# Designing a nanobody against a DUF3889 domain-containing protein

The target is a DUF3889 domain-containing protein from Bacillaceae.

Target sequence: MKLLRTVPFLLLIGIFYWTIGVQAQIPPYAKWGQVAMKETKERYPNADIIDYHHIGRDTGTSTSTEKFKLWLKEDTREFGLLITITFDKQTEEIIDITSGETTRQQYNRV

Starting nanobody, numbered sequentially along the chain: DVQLQASGGGSVQAGGSLRLSCVASQNVSSFYATGWYRQVPGSQRERVALIPRSNIKSAGSVEGRFTISRDNAKNSIYLQMNNLKPEDSAVYYCRALRLLTYWGQGTQVTVSS

The two are predicted to dock like this:
């Protein structure tokens, strides 16, 4: 009787490990990438975001930054946008965002 | 577009108090952070206080003499300044943060000895 009960329990443990192993890991910067995408769409409502990359992380004592580059097409112009998001490591509150437009050359170097 | 209207500055004797107000044209809870900065002629703006989106009130700044708070119902950010000193004299600017940075027009604070 105990063997029959332990077999279902071991199967549940095995299934649990399978689901954890199959579950895609969310990169630690994904939350901030969503912020960067959302803010970009709101600021440039007529632009298409045709490229998106996480390009860096800088971790301080109490804050961290996540850096992204986006390539935008707005009517007849295309340009890059570099976005840096600074947040408190403990609370994950955003405390600063900076952005700047780039040329193709500047975009490709980062 | 976001507009910020700063007010509450003026002249006060050393040891006095002032309360600065900043009214936003949009919901203040939509910003990731709001803050107060000050500038004297010839210097860069310096941060006086910052409050992130999730907070309504922060711990004191500037030797514990200044407290920032937010009132979402009034779309307003406040700076309570106590025990003012002549070195606190400056133009005070409110700031709101999204992808762009938004600044108020400034309000002058003058503290006399």
């Amino acid at each position: 009787m105990k063997l029959l009960r332990t077999v279902p329990f071991l199967l549940l443990i095995g299934i649990f490990y399978w689901t954890i192993g199959v579950q895609a890991q969310i990169p630690p910067y994904a939350k901030w990438g969503q912020v960067a995408m959302k803010e970009t769409k709101e600021r440039y409502p007529n632009a298409d975001i045709i490229d998106y990359h996480h390009i860096g992380r800088d971790t301080g004592t109490s804050t961290s930054t996540e850096k992204f580059k986006l390539w935008l097409k707005e009517d007849t112009r295309e340009f890059g946008l570099l976005i840096t998001i600074t947040f408190d490591k403990q609370t994950e509150e955003i405390i600063d965002i900076t952005s700047g437009e780039t040329t193709r050359q500047q975009y490709n170097r980062v | 577009d976001v507009q910020l209207q700063a007010s509450g500055g003026g002249s006060v004797q050393a040891g006095g108090s002032l309360r600065l107000s900043c009214v936003a044209s949009q919901n203040v809870s939509s910003f990731y952070a709001t803050g107060w900065y000050r500038q004297v002629p010839g210097s860069q703006r310096e941060r006086v206080a910052l409050i992130p989106r999730s907070n309504i009130k922060s711990a004191g700044s500037v030797e514990g003499r200044f407290t920032i708070s937010r009132d979402n119902a009034k779309n307003s950010i406040y700076l309570q300044m106590n025990n003012l000193k002549p070195e606190d004299s400056a133009v005070y600017y409110c700031r709101a943060l999204r992808l762009l940075t938004y600044w108020g027009q400034g309000t002058q604070v003058t503290v006399s000895s």

All structures and binding effects here are computer predictions, not measurements.

## CDR1 and CDR3 at the target surface

Is a mutant with A to I at binder position 33 predicted to bind more strongly? This CDR1 alanine only grazes target I94 and I95.

Result: No, predicted binding is far weaker. The mutant finds no reliable pose, perhaps because isoleucine needs more room than the site offers.

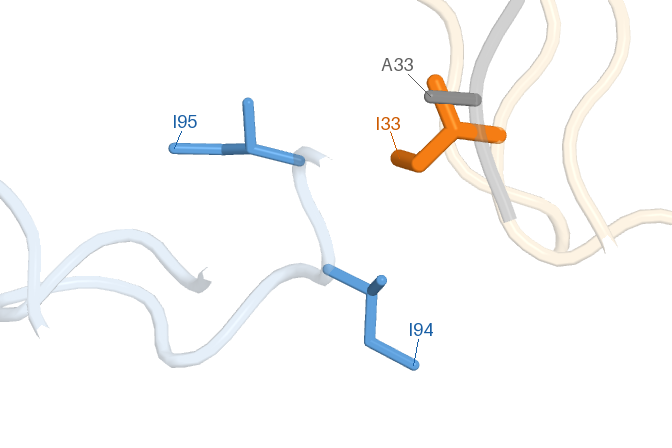
A to I at position 33 near target I94 and I95, with the old side chain gray, the new one orange and the target blue. In every panel, a dashed line is a polar contact in that particular model; some don't hold up in repeat predictions, and the text doesn't count them.

How would you characterise L to Q at position 97 with R to F at position 98? In CDR3, L97 rests on target D96 and I97, while R98 forms salt bridges with target E39 and E42, near the like-charged K38.

Result: Strongly unfavourable in the prediction. No dependable pose emerges. Losing either the nonpolar contact or the charge pairing could be responsible.

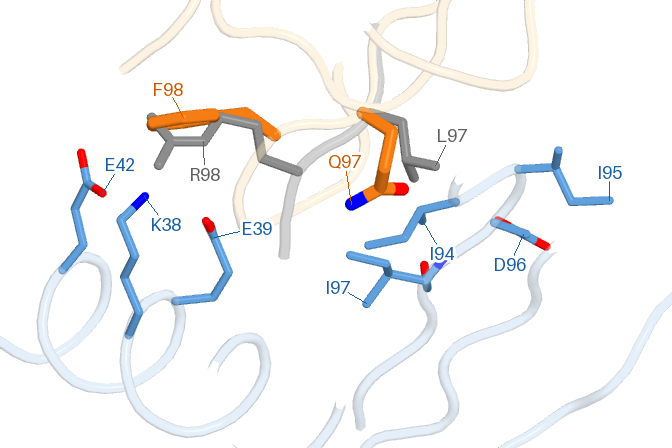
The replacements at 97 and 98, overlaid on the parent's pose, with target E39, E42, D96 and I97.

Does R to G at position 98 with T to S at position 101 weaken or strengthen binding? Binder R98 pairs with the target's helix glutamates, and T101 brushes target I97.

Result: It weakens predicted binding. The placement becomes uncertain. Glycine cannot form salt bridges, a plausible cause, though the serine may contribute.

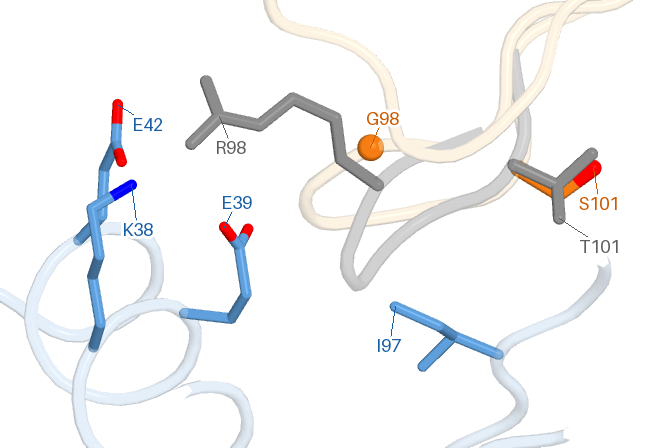
The replacements at 98 and 101, overlaid on the parent's pose, with target E39, E42 and I97.

Should we worry about A to Y at position 33? The alanine lies just within reach of target I94 and I95.

Result: Yes, binding is predicted to worsen sharply. As with isoleucine, there is no convincing pose, which suggests that a ring also overfills this space.

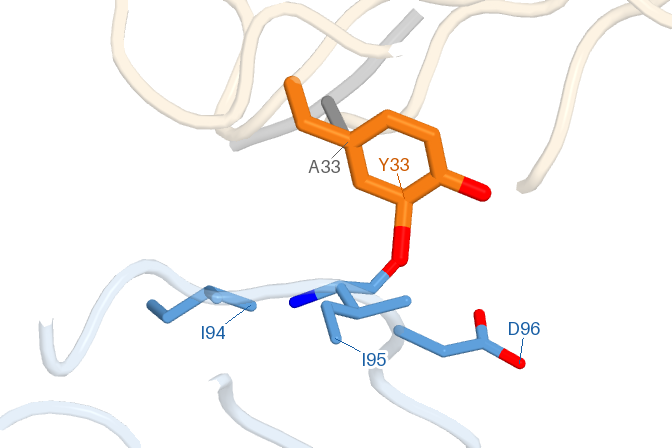
A to Y at position 33 beside target I94, I95 and D96.

## CDR2 and the CDR3 side chains

Does S to A at position 54 with L to Y at position 100 help, hurt or do neither? In CDR2, S54 hydrogen-bonds to target E93; in CDR3, L100 leans on target R43.

Result: It helps predicted binding, and this mutant becomes the parent sequence. A54 now rests against target E93. Y100 keeps target R43 and adds packing on S99 and a hydrogen bond to Y44. Tyrosine's reach and hydroxyl may explain the gain, but neither replacement is tested alone.

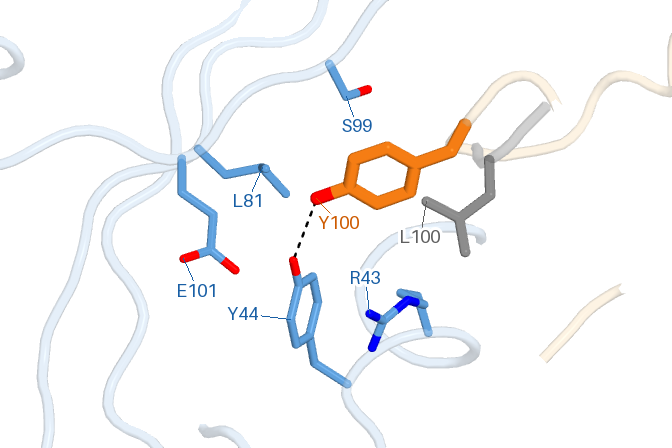
L to Y at position 100 with target R43, Y44 and S99.

What is the verdict on L to V at position 97? The leucine sits against D96 and I97 of the target's strand.

Result: Favourable, with stronger predicted binding, so valine joins the parent sequence. It keeps the same partners. Binder A33 now packs against target I95 and binder L99 reaches target Y44 and L81, although Y100 leaves target R43. The shorter side chain may let the surfaces settle closer.

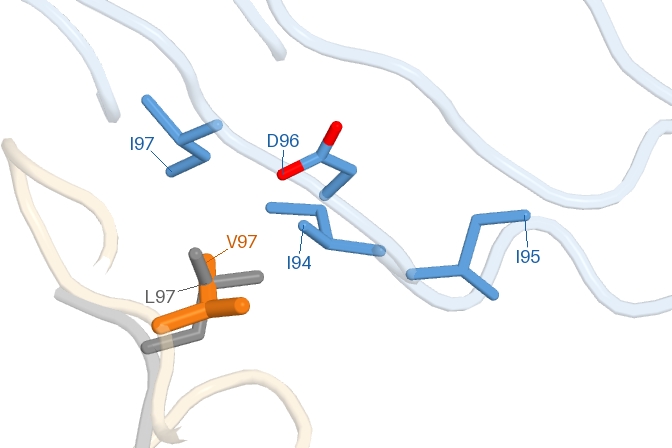
L to V at position 97 against target D96 and I97.

Is L to W at position 50 with P to N at position 52 predicted to strengthen binding? These CDR2 residues touch target I95 and E93, respectively.

Result: No, it appears comparable, and the parent sequence stays. N52 keeps target E93 and hydrogen-bonds to the I94 backbone, while binder N55 and K57 form polar links to E93. However, W50 makes no lasting contact and binder A33 loses target I95, so gains and losses may cancel.

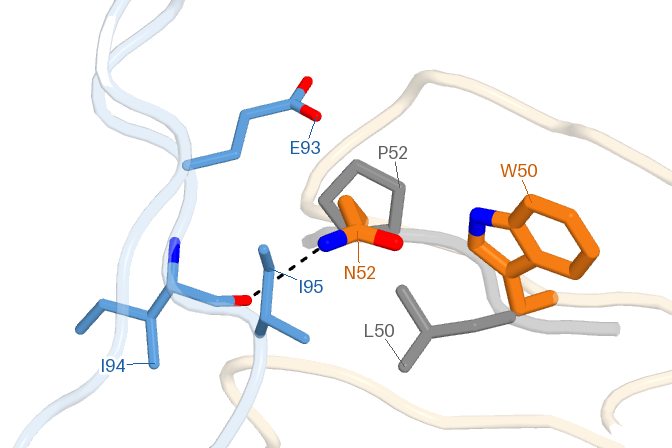
The replacements at 50 and 52 near target E93, I94 and I95.

## Facing the target's helix

How would you characterise Y to V at position 32 with L to F at position 99? Binder Y32 covers target V35, E39, I94 and I97 and hydrogen-bonds to E39. Binder L99 nestles among target E39, R43, Y44, L81, I83 and S99.

Result: Strongly unfavourable for predicted binding. No reliable pose remains. Valine may cover too little surface, phenylalanine may crowd its pocket, or both.

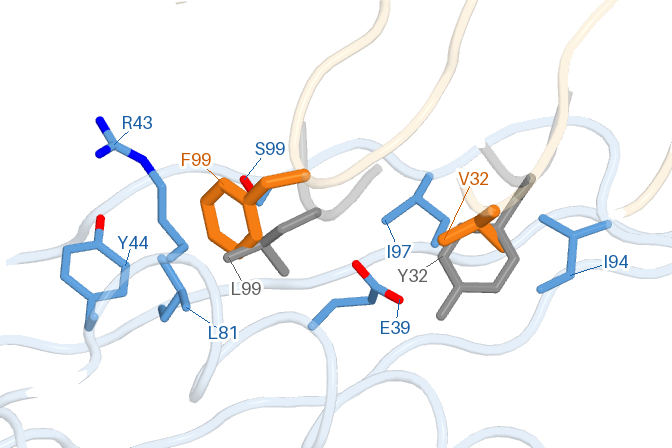
The replacements at 32 and 99 with target E39, R43, Y44, L81, I94 and I97.

Does Y to W at position 32 with S to Y at position 58 weaken or strengthen binding? Binder Y32 spans the target's helix and the I94 and I97 side chains; S58, in CDR2, has no regular partner.

Result: It strengthens predicted binding, and both replacements enter the parent sequence. W32 retains tyrosine's contacts, including the hydrogen bond to target E39, while Y58 stays off the target. Binder R53 and A54 gain backbone hydrogen bonds with target E93, and binder N55 meets target T91. The broader ring may fit better, though its share is not isolated.

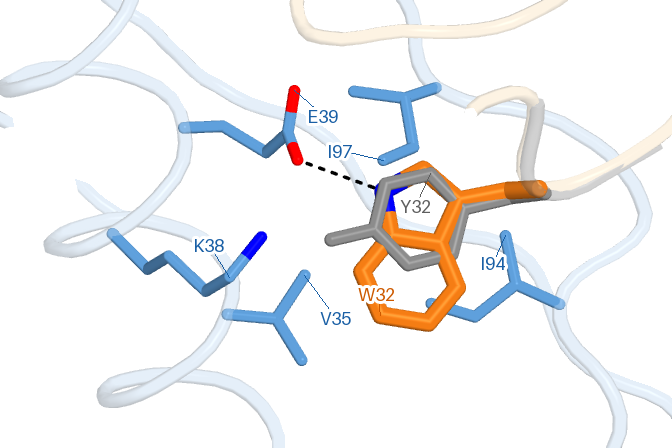
Y to W at position 32 among target V35, E39, I94 and I97.

Should we worry about K to I at position 57 with R to G at position 98? Binder K57 forms a salt bridge with target D88, as R98 does with target E39 and E42.

Result: Yes, predicted binding falls steeply. The mutant has no settled pose, probably because it loses positive charges that complement the target's acidic residues.

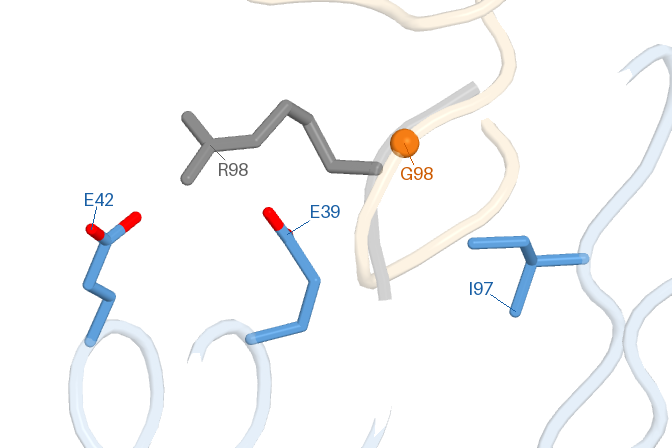
R to G at position 98, overlaid on the parent's pose, with target E39 and E42.

## Around target E93 and the neighbouring strand

Does P to I at position 52 with N to S at position 55 help, hurt or do neither? Binder P52 touches target E93 and I95; N55 lies against target T91 and E93 and hydrogen-bonds to E93.

Result: It hurts predicted binding. I52 keeps only target E93, and S55 retains a hydrogen bond there but loses its packing. Binder L50 leaves target I95, and R53 loses its backbone bond to target E93, suggesting a looser CDR2.

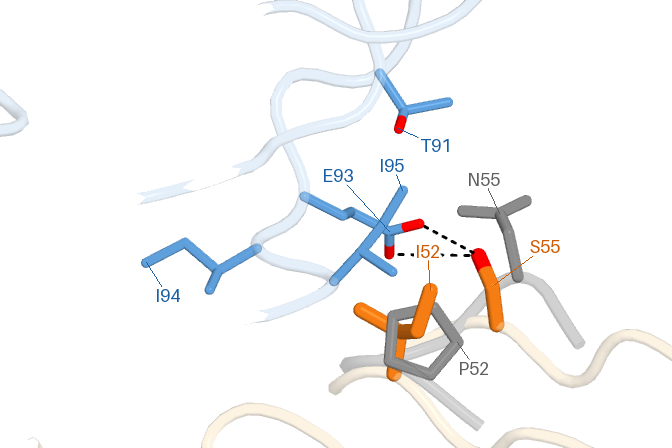
The replacements at 52 and 55 with target T91, E93 and I95.

What is the verdict on N to S at position 55 with V to I at position 97? Binder N55 engages target T91 and E93, and V97 rests on target D96 and I97.

Result: Unfavourable, with much weaker predicted binding. S55 still hydrogen-bonds to target E93 but no longer packs, while isoleucine keeps valine's partners. Binder D1, A33 and L99 lose target R43, I95 and Y44, respectively. Extra bulk at 97 may undo the closer fit, although the serine could also be responsible.

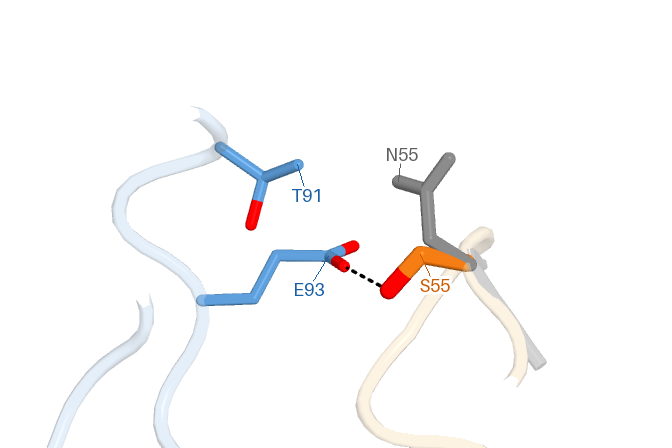
N to S at position 55 beside target T91 and E93.

## The CDR3 tip and the CDR2 backbone

Is L to T at position 99 with Y to D at position 100 predicted to strengthen binding? Binder L99 fills the pocket by target L81 and I83, and Y100 contacts target Y44 and S99.

Result: No, it appears to bind far more weakly. No credible pose is found. Smaller, more polar side chains probably suit this partly hydrophobic region poorly.

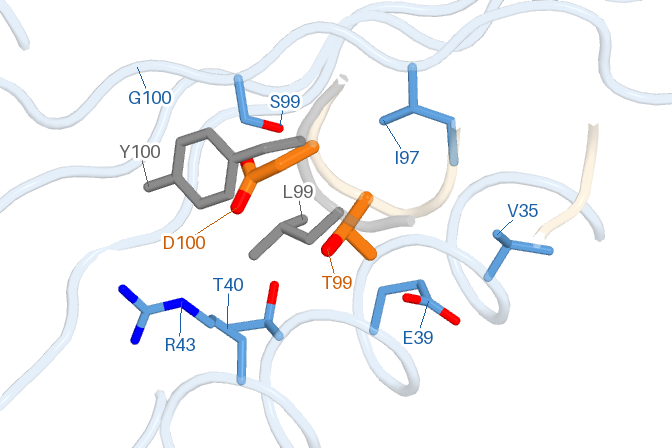
The replacements at 99 and 100, overlaid on the parent's pose, with target E39, R43 and S99.

How would you characterise R to Y at position 53 with R to K at position 98? Binder R53 makes a backbone hydrogen bond with target E93, and R98 pairs with target E39 and E42.

Result: Strongly unfavourable in the prediction. The pose becomes unreliable even though position 98 stays positive. Arginine's forked tip may matter there, or tyrosine may disturb CDR2.

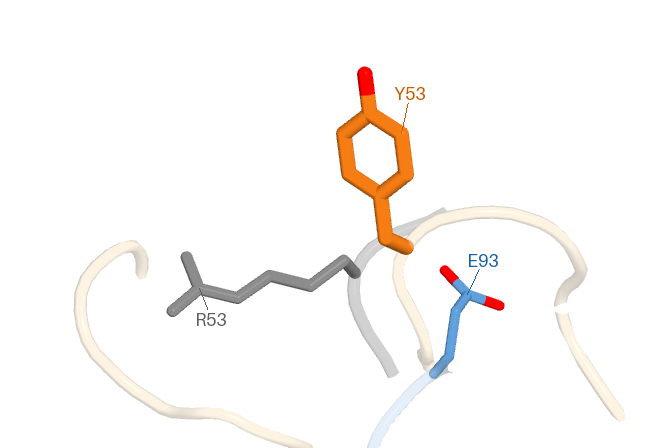
R to Y at position 53, overlaid on the parent's pose, near target E93.

## CDR1, CDR2 and the strand contacts

Does A to V at position 33 weaken or strengthen binding? The alanine now packs against target I95.

Result: Neither; predicted binding holds steady, and alanine stays. Valine touches target I94 as well as I95, and binder Y100 regains target R43. Binder D1, L50 and R53 lose their links to target R43, I95 and E93, respectively. Valine seems small enough to fit, without net benefit.

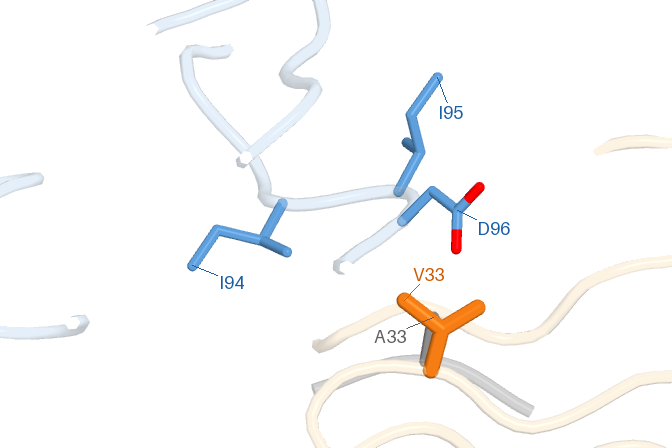
A to V at position 33 against target I94 and I95.

Should we worry about I to P at position 56? This CDR2 isoleucine has no persistent target contact.

Result: No, it seems to leave predicted binding alone, and is not kept. Proline also stays clear of the target, which may explain the tolerance. Binder K57 and Y100 gain packing on target D88 and R43, while binder D1 and T101 lose polar links to target R43 and D96.

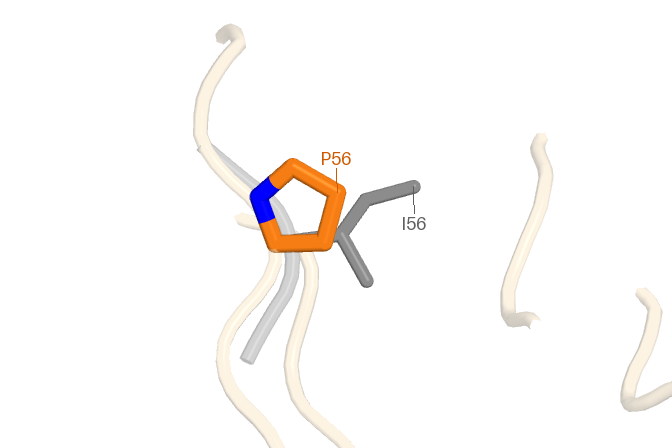
I to P at position 56, with no target residue close enough to draw.

Does W to E at position 32 with L to F at position 50 help, hurt or do neither? Binder W32 covers target V35, E39, I94 and I97, and L50 touches target I95.

Result: It hurts predicted binding greatly. No trustworthy pose remains. Glutamate would replace a broad ring with a negative charge beside target E39, a likely penalty, though phenylalanine may add to it.

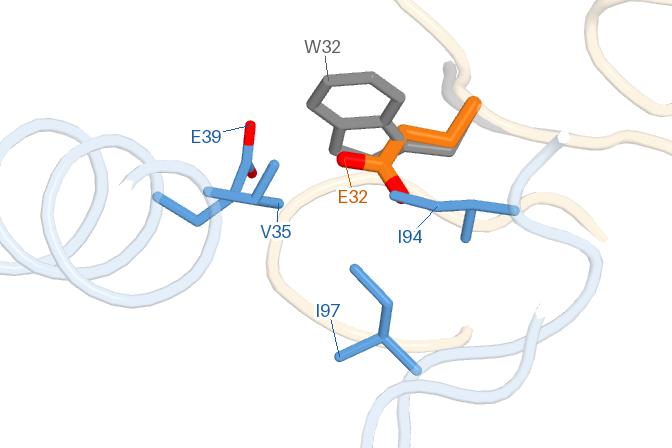
W to E at position 32, overlaid on the parent's pose, with target V35, E39, I94 and I97.

What is the verdict on R to H at position 95 with L to S at position 99? In CDR3, R95 forms a salt bridge with target D96 and hydrogen-bonds to the target's I95 backbone, while L99 occupies the pocket.

Result: Unfavourable, with far weaker predicted binding. The complex has no clear pose. Histidine is shorter and mostly uncharged, and serine would leave the pocket largely empty; either could explain this.

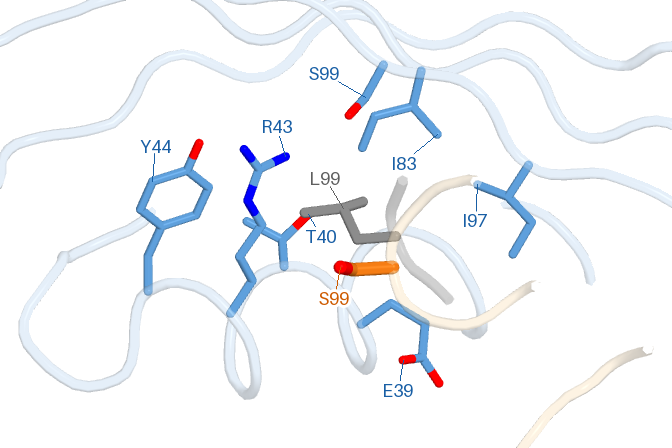
L to S at position 99 among target E39, R43, Y44 and I83.

Is A to G at position 33 predicted to strengthen binding? Alanine's methyl group sits against target I95.

Result: No, it appears to bind much more weakly. Glycine holds no lasting contact, and binder L50, R53 and N55 lose links to target I95, E93 and T91, respectively. The methyl group probably both fills a small space and steadies the backbone.

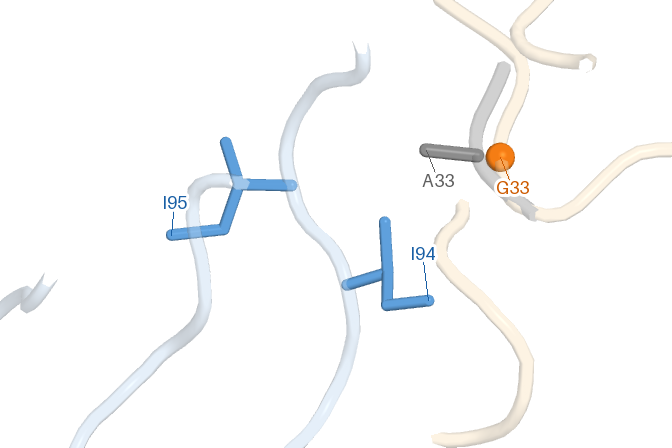
A to G at position 33 near target I94 and I95.

## What this target wants from a binder

The best design carries Y to W at position 32, S to A at 54, S to Y at 58, L to V at 97 and L to Y at 100. Its modelled interface is confident, and it is predicted to bind far better than the starting nanobody.

Final sequence: DVQLQASGGGSVQAGGSLRLSCVASQNVSSFWATGWYRQVPGSQRERVALIPRANIKYAGSVEGRFTISRDNAKNSIYLQMNNLKPEDSAVYYCRAVRLYTYWGQGTQVTVSS

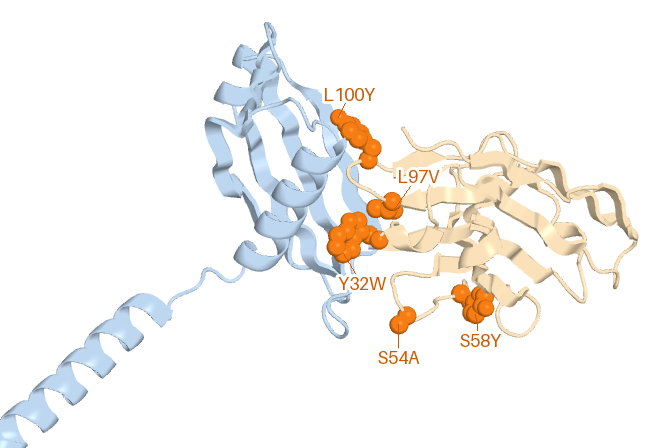
The final complex, with the target pale blue, the binder pale orange and side chains that differ from the start as orange spheres.

The predictions favour a large aromatic at binder position 32, spanning target V35, E39, I94 and I97, and leucine at 99 in the pocket by target Y44, L81 and I83. Against the target's strand they favour compact nonpolar residues: alanine or valine at 33, and valine at 97.

Around these, the favoured design pairs binder R98 with target E39 and E42, R95 with target D96, and K57 with target D88. Binder Y100 hydrogen-bonds to target Y44, while P52 and N55 help hold CDR2 against target E93. Most of these preferences rest on paired replacements, so their individual weights are uncertain.

The predictions argue against glycine or bulky side chains at 33, small or acidic residues at 32, polar residues at 99, and giving up arginine at 98.